The target is the HPr family phosphocarrier protein from Pygmaiobacter massiliensis.

Target sequence: MQQFSCTLADPEGLHARPAGKLVSLACSYASVIELHKAEKTANCRRLFALLSLCVRSGEPITFTAEGEDEEAAIAALRAFVLTLS

Starting antibody Fv, with VH and VL each numbered sequentially: VH: DVQLQESGPSLVKPSQTLSLTCSVTGDSIRNKKWSWIRKFPGNRLEYMGYVLSPAIKFYNPSLKSRISITRDTSKNQYYLDLNSVTTEDTATYYCANGMLDYWGQGTLVTVSA VL: DIVLTQSPATLSVTPGNSVSLSCRASQSVDRFLHWYQQKSHESPRLLIKYASTLESGIPSRFSGSGSGTDFTLSINSVETEDFGMYFCQQFDEQPRTFGGGTKLEIK

Here is the predicted structure of the unmutated complex.
């Protein structure tokens, strides 16, 4: 299993546009990719689960990736987060 | 060579807390998700949740905050606590890894007065 | 929660014949579905990963197919050791859920 912790710099946090891009990213990998905020978890393949987390700018979050391509998935997630700044 | 073994009481009275231990050998429990699953009489399986760290856990909403899953990395063990049990919590309890490809042998817990 | 409906509930078969077991999801789970075998007094054993990938050490007479909502586990030329319970399990959405199972028994 691979994991990556960060904060989002986007003033609107994980709103519908970046959430949709995250769903597309997660769908291209075989790994189970989850986003964790506090005690809440969302599968990154599920748009409304991601939106329901209500991730705001500056909140600490963690991505987890578990599967055959988990290293590639976590690397892509790091690059994705950089595009949101 | 990862092995999981459940341990704990086989009989619990209603309203008490059901507490189980999973001992993991052959790998460290650090930086991995570890799950609890139960099988009711009649062959229905329920995913209960997982623990990754003190800060990152998932609990099945069906358990209505009665569940706690914790770990002790120094003992290479993780734990299930299920509060306020009723006879409907009678089941065989399994520990398993995050992707559910390694399972313990299971332990039957009966909730009875 | 995603409901997985397995059919038939019980399947009686003469050894040597082939069978197919069905699992239907209440919404798409893509390929994120596993198949398990559970014999009496044993823990579940993973057979098929990601709907169609055979787990290491599982006989090649087992195969899986499907994606989305409709999935099939096939056993080509059933052997006496294959009798027991079979479960599907989705891992696309939390909570993870299991089907109600199919009992494979000798005819």
């Amino acid at each position: 299993m691979q994991q990556f912790s960060c904060t989002l710099a986007d003033p609107e946090g994980l709103h519908a546009r970046p959430a949709g891009k995250l769903v597309s990213l997660a769908c291209s990998y075989a790994s189970v990719i989850e986003l964790h905020k506090a005690e809440k978890t969302a599968n990154c393949r599920r748009l409304f689960a991601l939106l329901s987390l209500c991730v705001r700018s500056g909140e600490p979050i963690t991505f987890t990736a578990e599967g055959e391509d988990e290293e590639a998935a976590i690397a892509a997630l790091r690059a994705f987060v950089l595009t949101l700044s | 060579d990862v092995q999981l073994q459940e341990s704990g009481p086989s009989l619990v009275k209603p309203s008490q807390t059901l507490s189980l231990t999973c001992s993991v050998t052959g790998d460290s429990i650090r930086n991995k998700k570890w799950s609890w699953i139960r099988k009711f009489p009649g062959n229905r399986l329920e995913y209960m949740g997982y623990v990754l760290s003190p800060a990152i856990k998932f609990y099945n909403p069906s358990l209505k905050s009665r569940i706690s899953i914790t770990r002790d990395t120094s003992k290479n063990q993780y734990y299930l606590d299920l509060n306020s049990v009723t006879t409907e919590d009678t089941a065989t309890y399994y520990c398993a890894n995050g992707m559910l490809d390694y399972w313990g042998q299971g332990t039957l817990v009966t909730v009875s007065a | 929660d995603i409901v997985l409906t397995q059919s038939p509930a019980t399947l009686s078969v003469t050894p040597g014949n082939s069978v197919s077991l069905s699992c239907r999801a209440s919404q798409s789970v893509d390929r994120f579905l596993h198949w398990y075998q559970q014999k009496s007094h044993e823990s579940p054993r993973l057979l098929i990963k990601y709907a169609s990938t055979l787990e290491s050490g599982i006989p090649s007479r087992f195969s899986g197919s499907g994606s989305g909502t409709d999935f099939t586990l096939s056993i080509n030329s059933v052997e006496t050791e294959d009798f027991g319970m079979y479960f599907c399990q989705q891992f696309d959405e939390q909570p993870r859920t299991f089907g109600g199972g199919t009992k494979l028994e000798i005819k």

All structures and binding changes described here come from a structure prediction model's assessment of each variant, and none is measured.

The first candidate carries VL Y50D, in CDR-L2. The original tyrosine rests against target A30 and hydrogen bonds to its backbone. Predicted affinity falls sharply. The model cannot place this variant on the target with confidence, so there are no new contacts to interpret. Aspartate is much shorter than tyrosine and brings a negative charge, and it may be a poor partner for a methyl group and a stretch of backbone. The starting design remains the current lead.

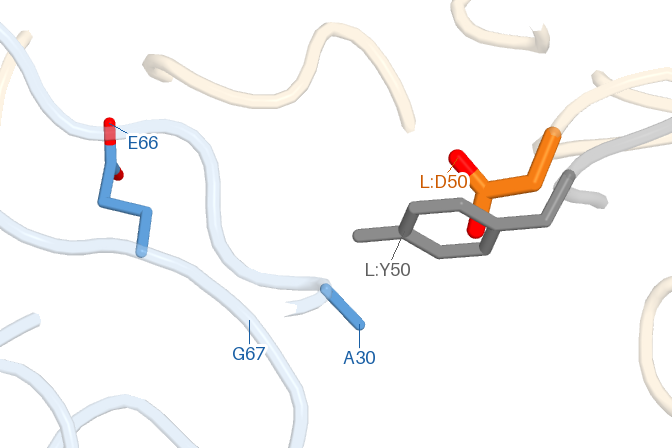
VL Y50D is shown near target A30, E66 and G67, with the old side chain in gray, the new one in orange and target residues in blue. Throughout, dashed lines are the polar contacts of just the one model drawn; the text goes by what most predictions agree on, which may be fewer bonds.

Next comes VH L52Y, in CDR-H2, where the leucine lies against target M1. Predicted affinity is essentially unchanged. The tyrosine keeps that contact and reaches target Q3, while VH I56 picks up target T64 and VL E93 settles against target R46. There seems to be room for a ring beside the target's N-terminus, but extra contact does not always improve a prediction. The leucine stays.

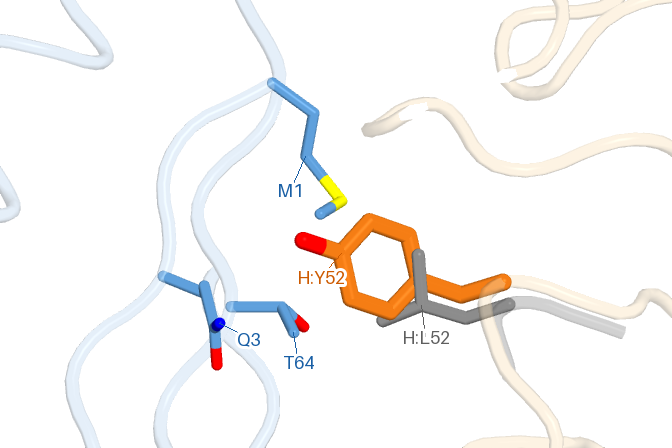
VH L52Y is shown with target M1, Q3 and T64.

Two mutations are then made together, VL F32V in CDR-L1 and VL E93Q in CDR-L3. The phenylalanine spans target A30, V32 and R45, and the glutamate forms a salt bridge with target R46. This candidate is far less likely to bind, by the model. The small valine reaches only target V32, the glutamine leans on target R46 without a charge to pair with it, and VH M99 loses touch with target V32. Losing the ring's broad surface is a plausible cause, though the two effects cannot be separated. Neither mutation is kept.

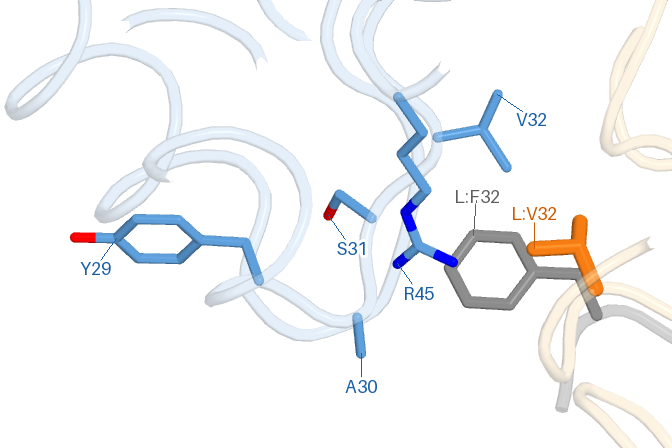
VL F32V is shown with target Y29, A30, S31, V32 and R45.

VL F32Y, tested alone, changes the same phenylalanine that covers target A30, V32 and R45. Predicted affinity increases. The ring still lies against target V32 and R45, and the residue now hydrogen bonds to the backbone of target Y29 and A30. Tyrosine differs from phenylalanine by one hydroxyl, so the likely explanation is that it satisfies exposed backbone groups while preserving most of the packing. This candidate becomes the current lead.

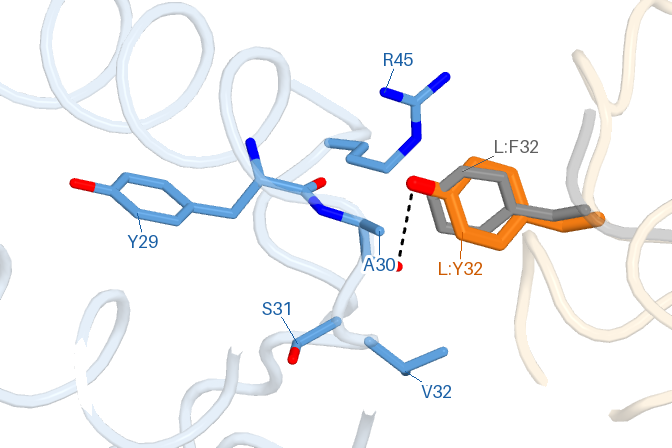
VL F32Y is shown with target Y29, A30, S31, V32 and R45.

On that background, VL Y32W is combined with VL Y50L. VL Y32 holds the backbone hydrogen bonds and packing just described, while VL Y50 now only grazes target A30, E66 and G67. The pair is predicted to bind worse. Tryptophan lies against target A30 and R45 but gives up the hydrogen bonds and the contact with target V32, and the leucine just brushes target A30. A larger ring probably cannot stand in for a well-placed hydroxyl, although the leucine may share the blame. Both tyrosines are retained.

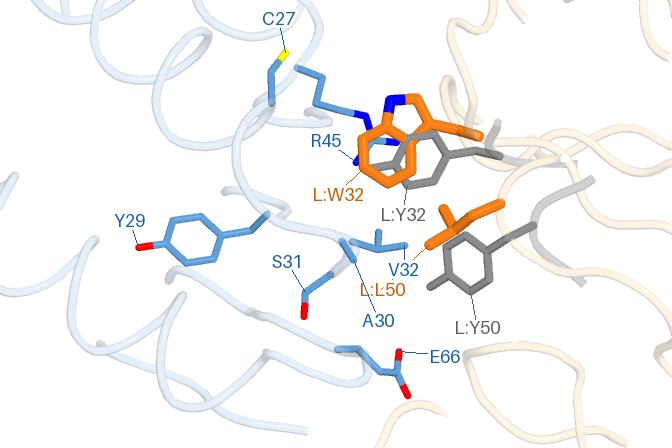
VL Y32W and VL Y50L are shown with nearby target residues, including Y29, A30, V32, R45 and E66.

The next candidate has VL S28E, in CDR-L1. The serine hydrogen bonds to target R46 through its own backbone. Predicted affinity decreases steeply. The glutamate keeps that same bond and forms no salt bridge, so the contacts do not explain the drop. An acid placed near an arginine is no guarantee of a charge pair, and the current lead keeps its serine.

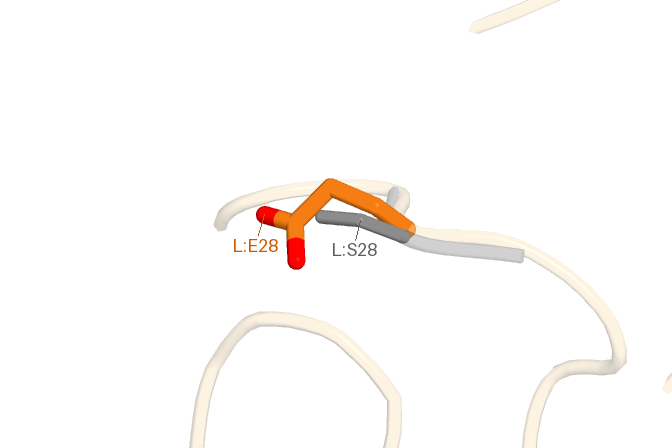
VL S28E is shown alone, with no target residue close enough to be drawn.

In CDR-H1, VH N31D replaces an asparagine that makes only glancing contact with target M1 and Q3. The candidate is inferior by the score. The aspartate does gain a hydrogen bond to target Q3, so the contacts alone give no reason for the decline. One possibility is that a charged group gives up more in lost hydration than it recovers from a neutral partner. The mutation is dropped.

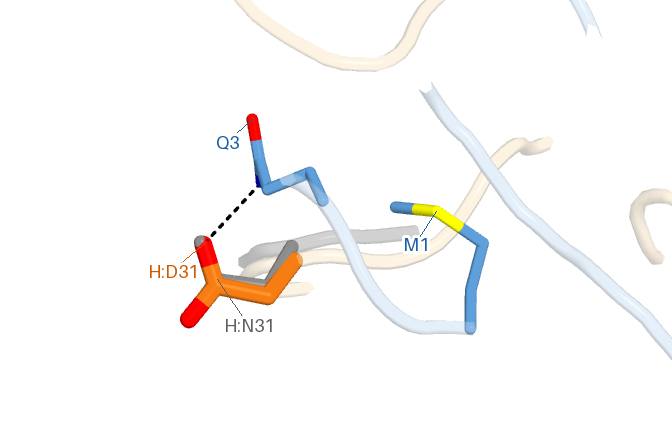
VH N31D is shown with target M1 and Q3.

VH G98N adds a side chain in CDR-H3, where the glycine scarcely reaches target E66. This candidate is predicted to bind better. The asparagine both lies against target E66 and hydrogen bonds to it. Its amide is a natural donor for a carboxylate, and it probably fills space that glycine leaves empty. The current lead now carries VL F32Y and VH G98N.

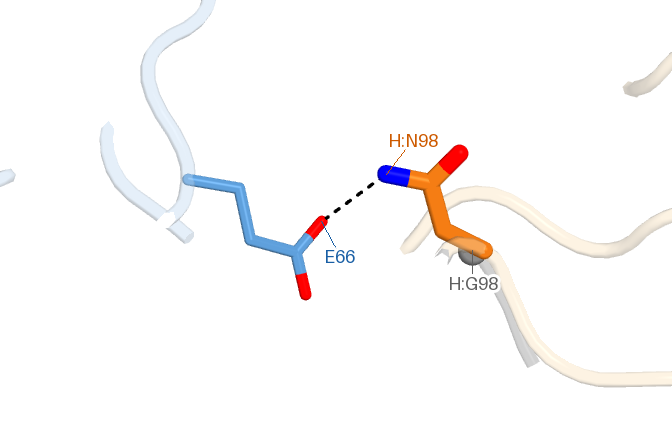
VH G98N is shown with target E66.

VH F58Y alters a CDR-H2 phenylalanine that sits at the very limit of contact with target T41. Predicted affinity holds about steady. The tyrosine is just as marginal and makes no hydrogen bond to the target. The same substitution helps at VL position 32, which suggests that an added hydroxyl pays only when a partner is within reach. The current lead is unchanged.

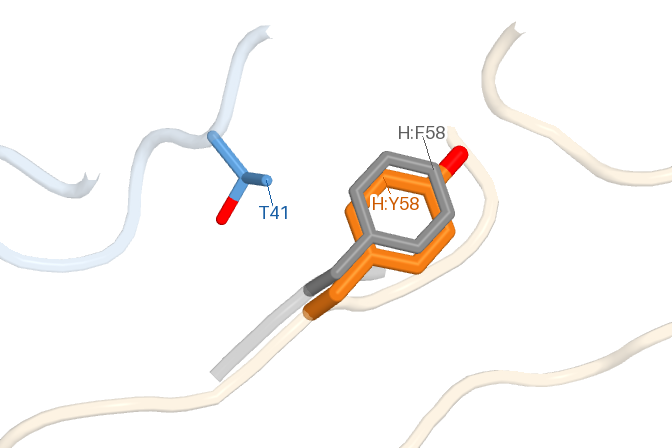
VH F58Y is shown with target T41.

Another double mutant joins VH Y50R, in CDR-H2, with VL Y32F. VH Y50 hydrogen bonds to target E34 and rests on target H36, while VL Y32 bonds to the backbone of target Y29 and A30 and covers target V32 and R45. By the model, the result is much less likely to bind. The arginine forms a salt bridge with target E34 but leaves target H36, and the phenylalanine keeps its packing without the hydrogen bonds.

The surrounding network shifts too. New hydrogen bonds link VH N31 to target Q3, VH K33 to target H36, and VL R31 to the backbone of target Y29. Those from VL Q27 to target R46 and from VL Q94 to target E34 disappear. Undoing the earlier gain at VL position 32 probably accounts for part of the loss, and the arginine may also crowd an acid already paired with VH K33. Neither mutation goes forward.

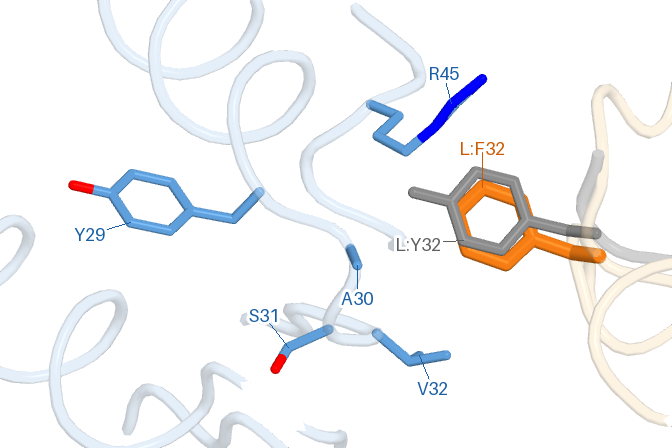
VL Y32F is shown with target Y29, A30, S31, V32 and R45.

VL F91D changes a CDR-L3 phenylalanine that presses against target V32. Predicted affinity falls. The aspartate only skims target V32 and N43, and VH K33 loses contact with target M1. VL Y32 gains contact with target A30 and the backbone of VL D92 bonds to target R46, but these evidently do not compensate. A short, charged side chain is likely a poor cover for a nonpolar valine, and the phenylalanine stays.

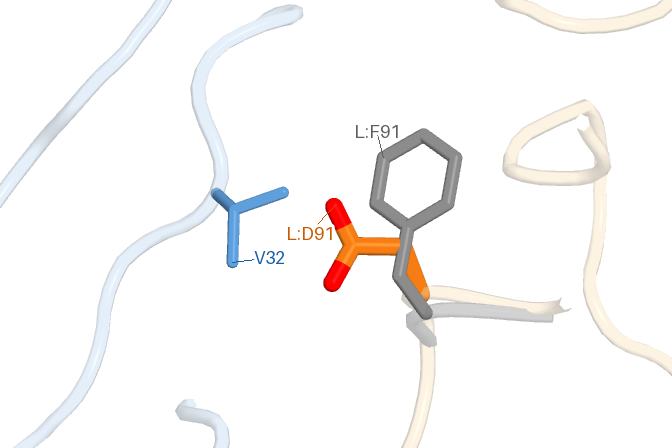
VL F91D is shown with target V32.

VH Y50S and VL F91Y are then tried together. The VH tyrosine engages target E34 and H36, and the VL phenylalanine covers target V32. The pair is predicted to bind far worse. No reliable bound arrangement emerges, so any explanation is tentative. Serine may be too short to do the tyrosine's work, or the added hydroxyl may be unwelcome beside the valine. Both mutations are discarded.

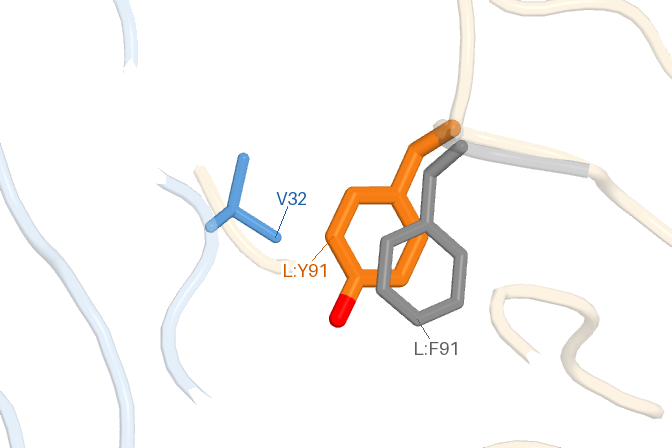
VL F91Y is shown with target V32.

Back in CDR-H2, VH A55D replaces an alanine that hardly meets target A38. The candidate is about level with the current lead by the score. The aspartate is equally remote from target A38, and its charge probably remains in solvent at the rim of the interface. The alanine is retained.

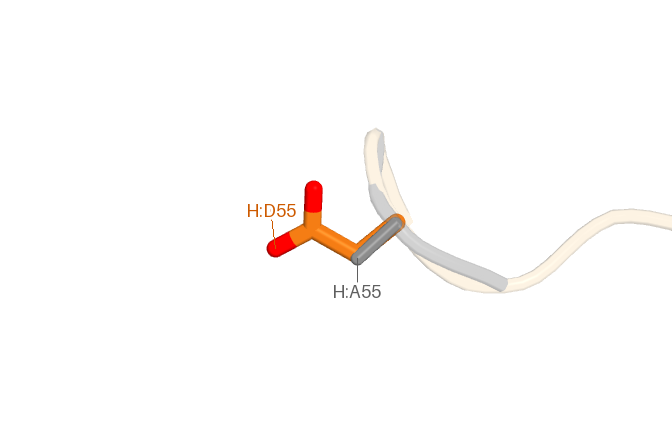
VH A55D is shown alone, as no target residue lies near enough to be drawn.

Two neighbors in CDR-L3 change next, through VL E93D and VL Q94H. The glutamate lies against target R46 and forms a salt bridge with it, and the glutamine hydrogen bonds to target E34. Predicted affinity rises. The shorter aspartate still touches target R46 but loses the salt bridge, the histidine preserves the bond to target E34, and the backbone of VL D92 gains a hydrogen bond to target R46. The loop may sit more comfortably against the target, though neither mutation can be credited on its own. Both join the current lead.

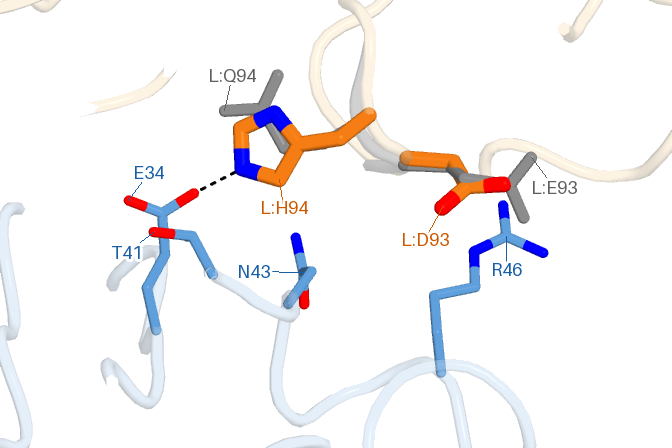
VL Q94H and VL E93D are shown with target E34, T41, N43 and R46.

VL D92E lengthens the adjacent acid by one carbon. The aspartate forms salt bridges with target R45 and R46, and its backbone hydrogen bonds to target N43 and R46. This candidate is less likely to bind, by the model. The glutamate keeps both salt bridges and the bond to target N43, and it adds packing against both arginines, while VL D30 gains a salt bridge to target R45. However, the backbone bonds to target R46 from this position and from VL S28 are both lost. The longer side chain probably nudges that arginine out of position, so the aspartate stays.

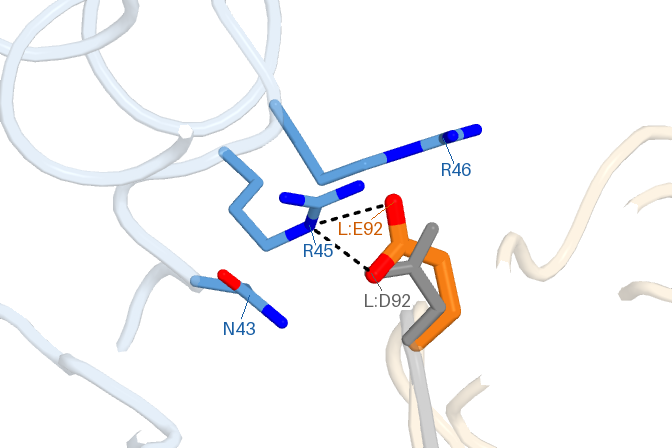
VL D92E is shown with target N43, R45 and R46.

The best design overall carries VH G98N together with VL F32Y, E93D and Q94H. It is predicted to bind far better than the starting Fv, and its interface is modelled with confidence.

Final sequence: VH: DVQLQESGPSLVKPSQTLSLTCSVTGDSIRNKKWSWIRKFPGNRLEYMGYVLSPAIKFYNPSLKSRISITRDTSKNQYYLDLNSVTTEDTATYYCANNMLDYWGQGTLVTVSA VL: DIVLTQSPATLSVTPGNSVSLSCRASQSVDRYLHWYQQKSHESPRLLIKYASTLESGIPSRFSGSGSGTDFTLSINSVETEDFGMYFCQQFDDHPRTFGGGTKLEIK

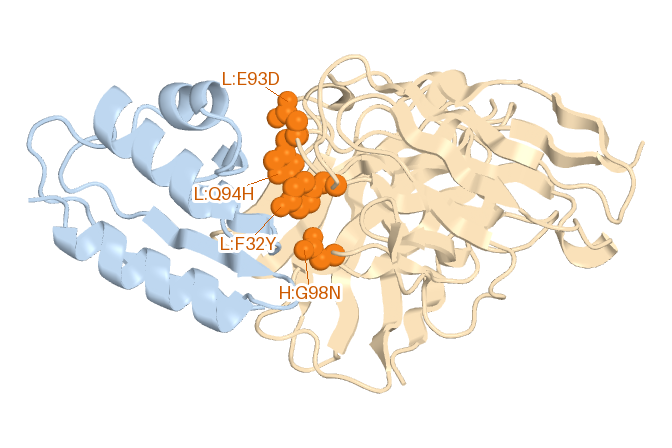
The final complex is shown with the target in pale blue, the binder in pale orange and the side chains that differ from the start as orange spheres.

Against this target, the predictions favor aromatic cover for target V32, supplied by phenylalanine at VL 91 and tyrosine at VL 32, whose hydroxyl can also reach the backbone of target Y29 and A30. Target R45 and R46 are best met by a short acid at VL 92, with backbone hydrogen bonds from VL S28 and D92 holding target R46. The target's acids call for hydrogen bond donors: VH K33, VH Y50 and VL H94 around target E34, and asparagine at VH 98 for target E66. Histidine at VL 94 is supported only in combination with aspartate at VL 93. VH I56 and L52 add nonpolar contact with target H36, T62 and M1.

The substitutions tried at VH 52, 55 and 58 make little predicted difference. The predictions disfavor acids at VL 28, 50 and 91 and at VH 31, as well as a longer acid at VL 92. Every combination that replaces VH Y50 or VL Y32 also fares worse, so both tyrosines are best kept, even when a replacement offers a new salt bridge or a larger ring.